# Shaping an antibody against a DUF952 domain-containing protein

A phenylalanine, next in sequence to an arginine, is the lone aromatic residue in this site on a DUF952 domain-containing protein. The site spans acidic helices and several loops, and our binder is an antibody Fv. Structures and binding effects here are all model predictions, so experiments could tell a different story.

Target: MTTVVHVAIADDWEAAANIGEYGVSTRGVSVDEAGYVAAVGPAGVQGVLDARYGDIRFAVVVVLLDREALEAGGVVVRADERGGFAIEGAIPLGGAEVLRVVPVERIGGRLRAPSVLD

Starting design: VH: EVQLVESGGGLVQPGGSLRLSCAASGFTFSKYAMNWVRQAPGKGLEWVSYISRSGLYIYYADSVKGRFTISRDNAKNSLYLQMNSLRAEDTAVYYCARWDSGRYYILRYGKIDYWGQGTLVTVSS VL: DIVMTQSPLSLPVTPGEPASISCRSSQSLRYDKGNYILDWYLQKPGQSPQLLIYLASKRASGVPDRFSGSGSGTDFTLKISRVEAEDVGVYYCMQSYNGYTFGQGTRLEIK

Numbering runs sequentially along each chain. Each round mutates the baseline, the best design so far.

## Round 1: heavy Y50->L / light Y100->G

Heavy Y50 grazes target D11, and light Y100 rests against target F58. The variant is predicted to bind more weakly. Neither replacement keeps a steady contact, and the pose shifts, perhaps because glycine leaves target F58 without a partner ring.

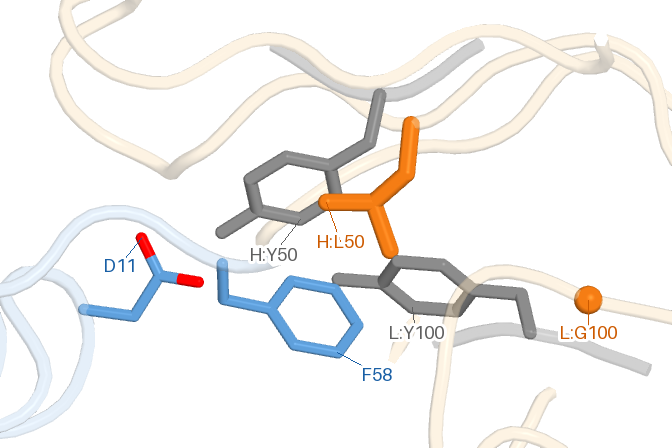
Light Y100->G / heavy Y50->L by target D11 and F58, with old side chains gray, new ones orange and target residues blue. Throughout, dashed lines are the polar contacts of just the one model drawn; the description keeps to bonds found in a majority of the models.

## Round 2: heavy S52->M / Y57->R / Y59->I

Heavy S52 brushes target D11 and E14, while heavy Y57 lies against target A10, E14 and A59. Heavy Y59 packs against and hydrogen-bonds to target D11 and A59, and also touches target F58.

Predicted binding is far weaker, with no reliable pose. Losing both broad tyrosine rings is a plausible cause.

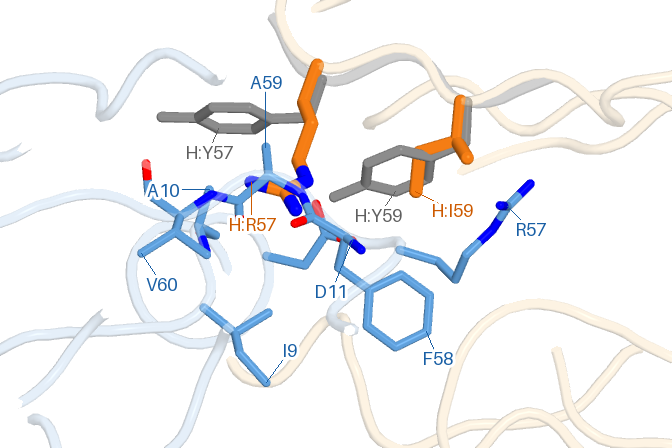
Heavy Y57->R / Y59->I near target A10, D11, F58 and A59.

## Round 3: heavy Y105->W / light Y31->Q

Heavy Y105 touches target I19, and light Y31 touches target G28. This pair is predicted to bind more tightly and becomes the baseline.

Both replacements keep those contacts, while heavy L107 moves from target A15 to target V24, G28 and V29. That hydrophobic packing may help, though neither mutation can be credited alone.

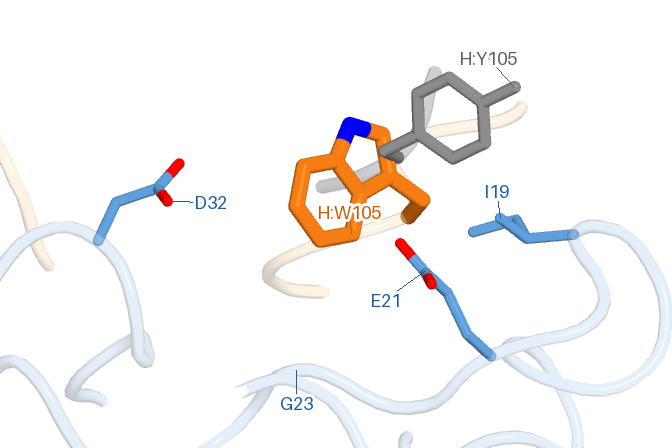
Heavy Y105->W among target I19, E21, G23 and D32.

## Round 4: heavy G110->Y / light K33->I

Heavy G110 has no steady contact, and light K33 hydrogen-bonds through its backbone to target E33. The model expects weaker binding.

The tyrosine bonds to target D12 and the isoleucine meets target V29 and E33, but heavy L107 leaves target G28, V29 and S30. The losses may outweigh the gains.

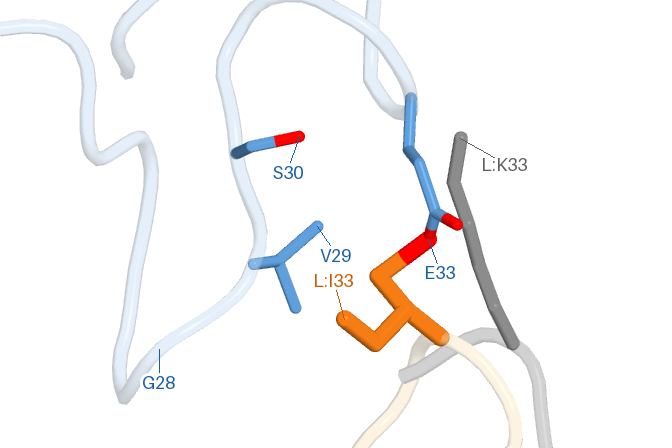
Light K33->I beside target V29 and E33.

## Round 5: light S96->R / N98->D

Light S96 skims target F58. Light N98 hydrogen-bonds to the backbone of target D55 and R57 and packs against target I56 and R57. Binding is predicted to be much weaker.

The arginine adds little contact. The aspartate loses the bond to target D55 and sits near its negative charge, suggesting that this spot suits a neutral amide able to donate hydrogen bonds.

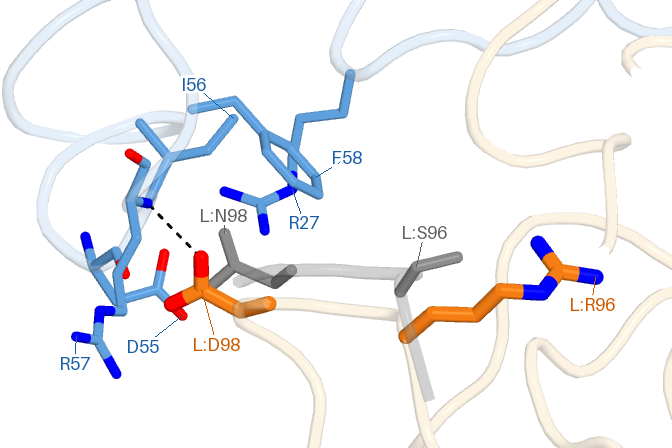
Light N98->D / S96->R near target D55, I56, R57 and F58.

## Round 6: heavy Y50->R / light D32->R / light Y100->E

Heavy Y50 lightly touches target D11, and light Y100 contacts target F58. Light D32 hydrogen-bonds to target G28 and S30, close to the like-charged target E33.

The variant is predicted to bind far more weakly and finds no dependable pose. Disrupting both the loop's hydrogen bonds and the aromatic contact could explain this.

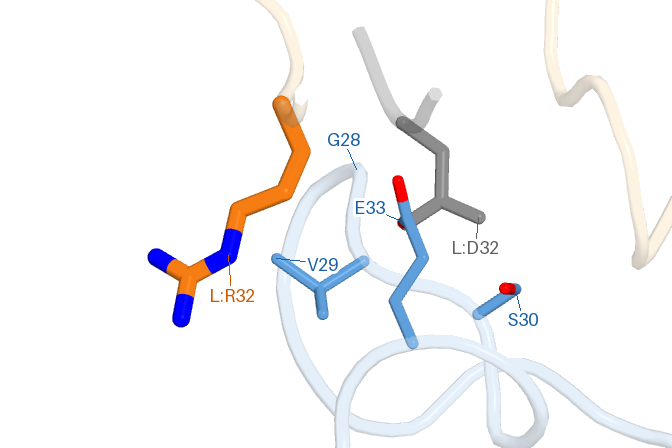
Light D32->R by target G28, V29, S30 and E33.

## Round 7: heavy Y57->R / heavy Y59->F / light Y97->I

Heavy Y57 covers target A10, E14 and A59. Heavy Y59 touches target F58 and bonds to the backbone of target A59, while light Y97 just reaches target F58.

Predicted binding falls sharply, and no trustworthy pose emerges. Heavy Y57->R, shared with round 2, is a suspect, but so is the missing hydroxyl at heavy 59.

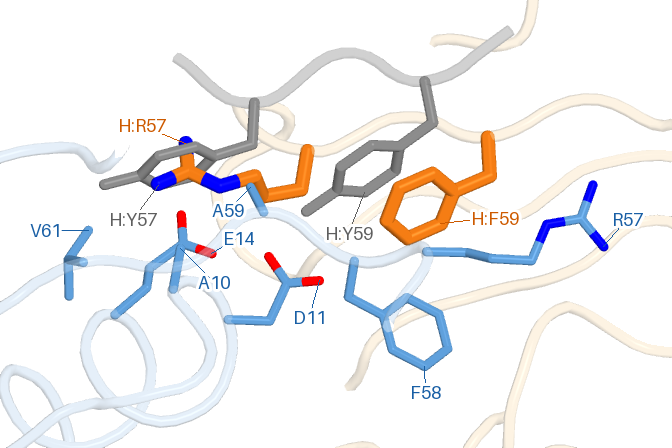
Heavy Y57->R / Y59->F near target A10, E14, F58 and A59.

## Round 8: heavy Y104->F / light D32->R

Heavy Y104 grazes target I19, and light D32 lies along target G28, V29, S30 and E33. Much weaker binding is predicted.

The phenylalanine has no steady contact, and the arginine keeps only target V29. A positive charge might seem to suit target E33, but no salt bridge appears, and losing the aspartate's hydrogen bonds probably hurts.

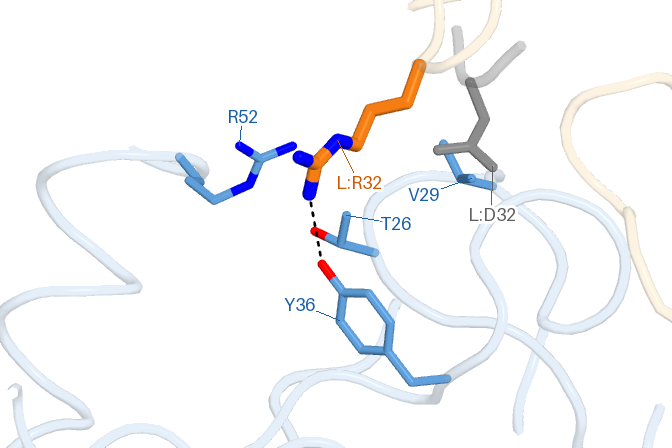
Light D32->R near target T26, V29 and R52.

## Round 9: heavy Y50->N / Y59->K

Heavy Y50 sits at the fringe of target D11, and heavy Y59 spans target F58 and A59. The pair is predicted to bind far more weakly.

The asparagine makes no lasting contact. The lysine reaches target F58 but loses target A59, suggesting that a flexible chain poorly replaces tyrosine's ring and hydroxyl.

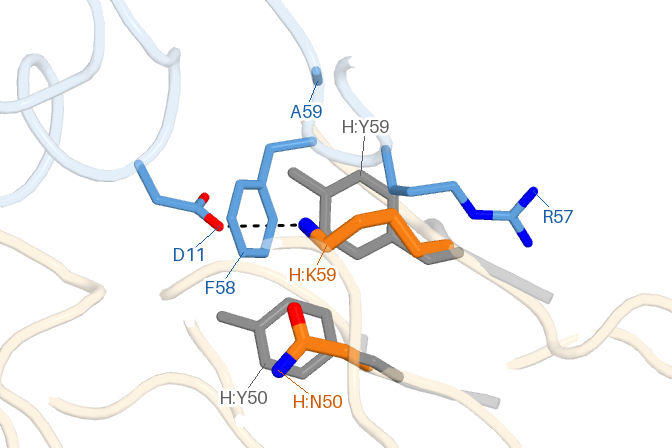
Heavy Y59->K / Y50->N by target D11, F58 and A59.

## Round 10: heavy R53->Q / G110->Y

Heavy R53 only brushes target E14 and N18, and heavy G110 has no regular partner. Tighter binding is predicted, so both mutations carry forward.

The glutamine hydrogen-bonds to target N18 and, through its backbone, to target E14. The tyrosine bonds to target D12, and heavy K31 and Y50 gain bonds to target N18 and D11, respectively. Heavy G110->Y also appeared in round 4, so its partner mutation seems to matter.

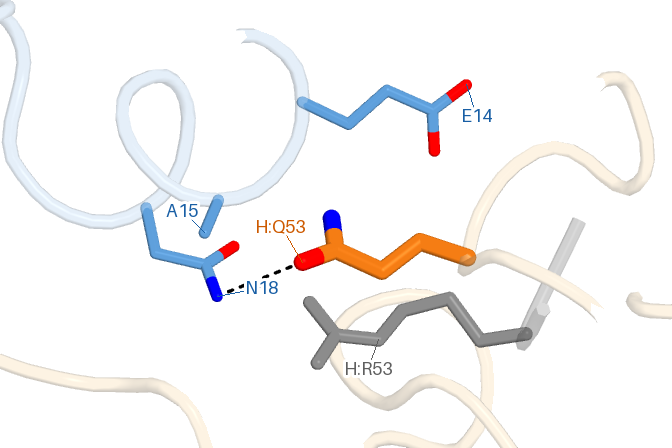
Heavy R53->Q beside target E14, A15 and N18.

## Round 11: heavy Y50->F / S52->T

Heavy Y50 now packs against and hydrogen-bonds to target D11, while heavy S52 bonds to target E14. Predicted binding is about the same, and the baseline stays.

Phenylalanine keeps the packing without the bond, and threonine keeps its bond while adding packing. The ring at heavy 50 may matter more than its hydroxyl.

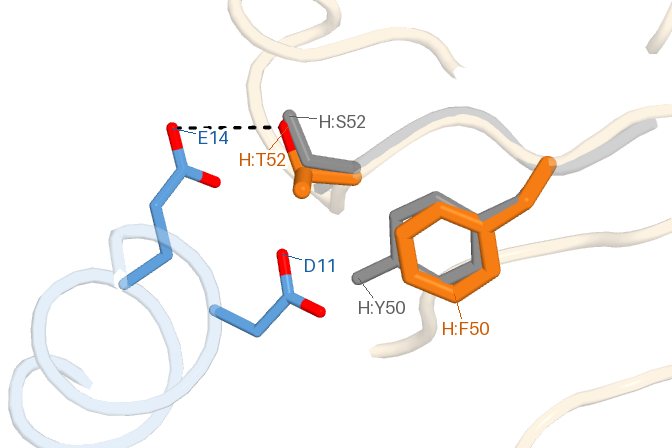
Heavy S52->T / Y50->F by target D11 and E14.

## Round 12: heavy Y109->G / light Q27->T / light K33->I

Heavy Y109 has no steady contact, and light Q27 and K33 just graze target D55 and E33, respectively. The trio is predicted to bind more tightly and becomes the baseline.

Neither glycine nor threonine holds the target, but the isoleucine settles against target V29 and A34. Heavy Y110 adds packing on target D12 and G28. Glycine may let the heavy loop reseat, which could explain why light K33->I fares differently than in round 4.

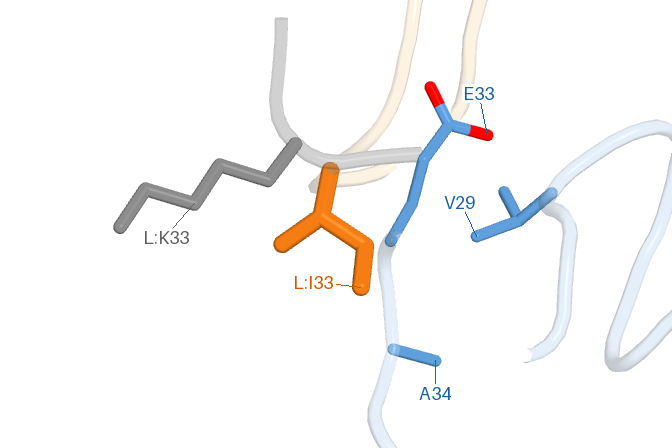
Light K33->I among target V29, E33 and A34.

## Round 13: heavy S54->L / heavy Y110->G / light D32->E

Heavy S54 hydrogen-bonds to target E14, and heavy Y110 engages target D12 and G28. Light D32 now forms a salt bridge with target R52. The model predicts a steep loss of binding.

Glutamate preserves the bridge, but leucine loses serine's side-chain bond, glycine loses tyrosine's contacts, and the pose shifts. The heavy mutations look the likelier causes.

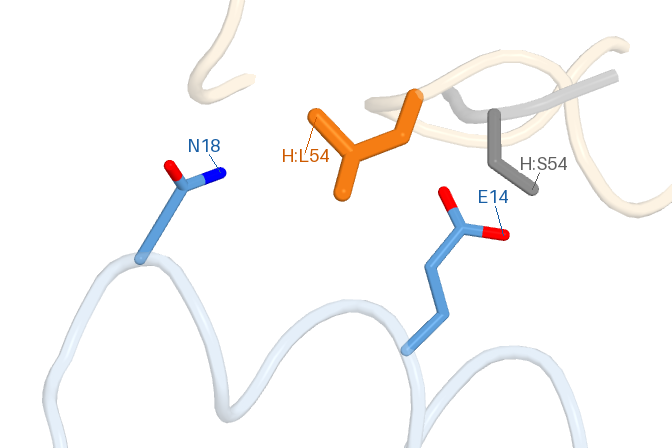
Heavy S54->L near target E14 and N18.

## Round 14: heavy Q53->R / Y104->G

Heavy Q53 hydrogen-bonds to target E14 and N18, while heavy Y104 skims target I19. This variant is predicted to bind much more weakly.

Glycine stays marginal. Arginine packs against target E14 and A15 without glutamine's bonds, and heavy K31 loses target N18. The shorter amide seems to fit this helix better, although glycine could also unsettle its loop.

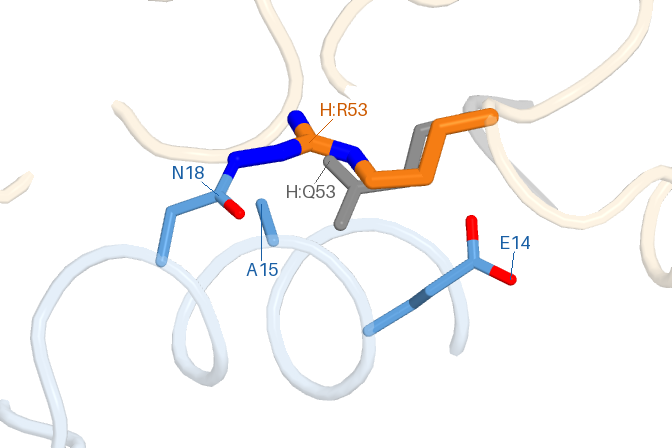
Heavy Q53->R by target E14, A15 and N18.

## Round 15: heavy Y104->F / light D32->F / light N35->Q

Heavy Y104 brushes target I19, light D32 pairs with target R52, and light N35 hydrogen-bonds to target E33. Predicted binding weakens.

Heavy F104 packs against target I19 and light F32 spreads over the target loop around V29, but the salt bridge goes and light Q35 loses contact. The added packing apparently cannot repay the lost polar interactions.

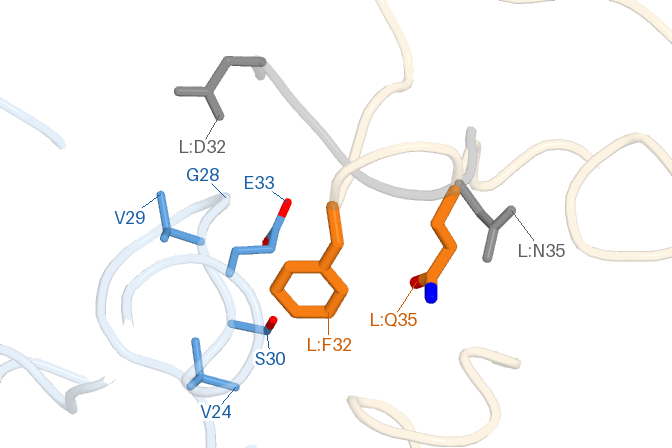
Light D32->F / N35->Q near target V24, V29, S30 and E33.

## Round 16: heavy K31->R / heavy W105->Y / light I37->P

Heavy K31 contacts target N18, and light I37 grazes target R27 and G28. Heavy W105 bonds to target E21 and lies against target G23, V31 and A90. Predicted binding is essentially unchanged, so the baseline stands.

Arginine keeps the packing on target N18 but loses a backbone bond, and proline has no steady contact. Tyrosine retains tryptophan's contacts, suggesting that either ring serves.

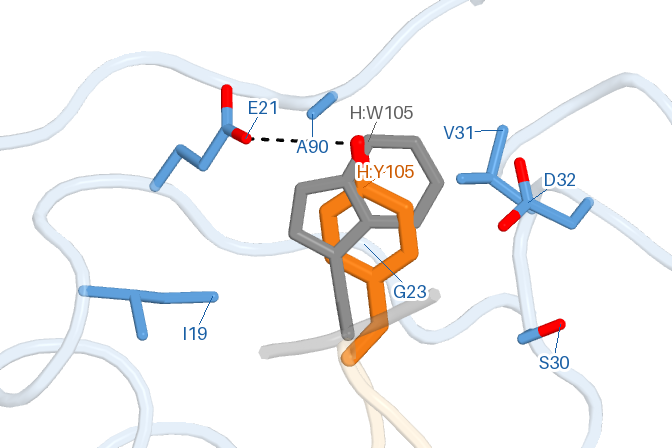
Heavy W105->Y among target I19, E21, G23, V31 and A90.

## What this target wants

The best design comes from round 12 and is predicted to bind far more tightly than the start, with a confidently modelled interface. It carries heavy R53->Q / Y105->W / Y109->G / G110->Y and light Q27->T / Y31->Q / K33->I.

Final design: VH: EVQLVESGGGLVQPGGSLRLSCAASGFTFSKYAMNWVRQAPGKGLEWVSYISQSGLYIYYADSVKGRFTISRDNAKNSLYLQMNSLRAEDTAVYYCARWDSGRYWILRGYKIDYWGQGTLVTVSS VL: DIVMTQSPLSLPVTPGEPASISCRSSTSLRQDIGNYILDWYLQKPGQSPQLLIYLASKRASGVPDRFSGSGSGTDFTLKISRVEAEDVGVYYCMQSYNGYTFGQGTRLEIK

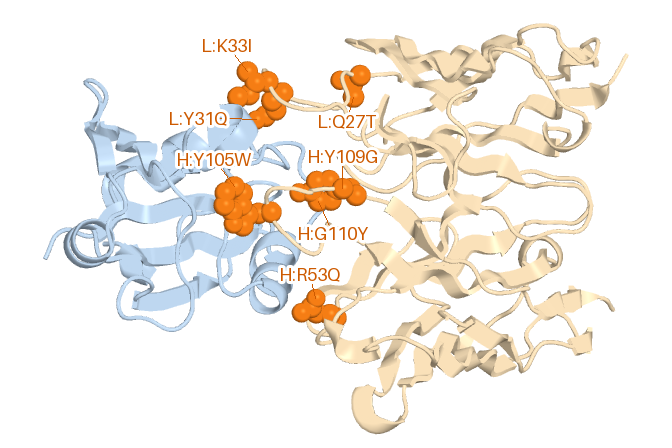
The final complex, with the target pale blue, the binder pale orange and mutated side chains as orange spheres.

Mutations always came in groups, so individual preferences are inferences. The predictions favor tyrosines at heavy 57, heavy 59 and light 100 around target A10, F58 and A59, with neutral light N98 bonding to the neighboring target backbone.

Along the target helix from D11 to N18, they favor a ring at heavy 50, small hydroxyl side chains at heavy 52 and 54, glutamine at heavy 53 and tyrosine at heavy 110. Heavy 105 suits tryptophan or tyrosine beside target E21.

On the light chain, they favor aspartate at 32 for target R52, asparagine at 35 for target E33 and, in the final setting, isoleucine at 33 for target V29 and A34.

They disfavor stripping rings from around target F58, placing an acid beside target D55, and trading fitted hydrogen bonds for bulk or for arginines, even where the target is acidic.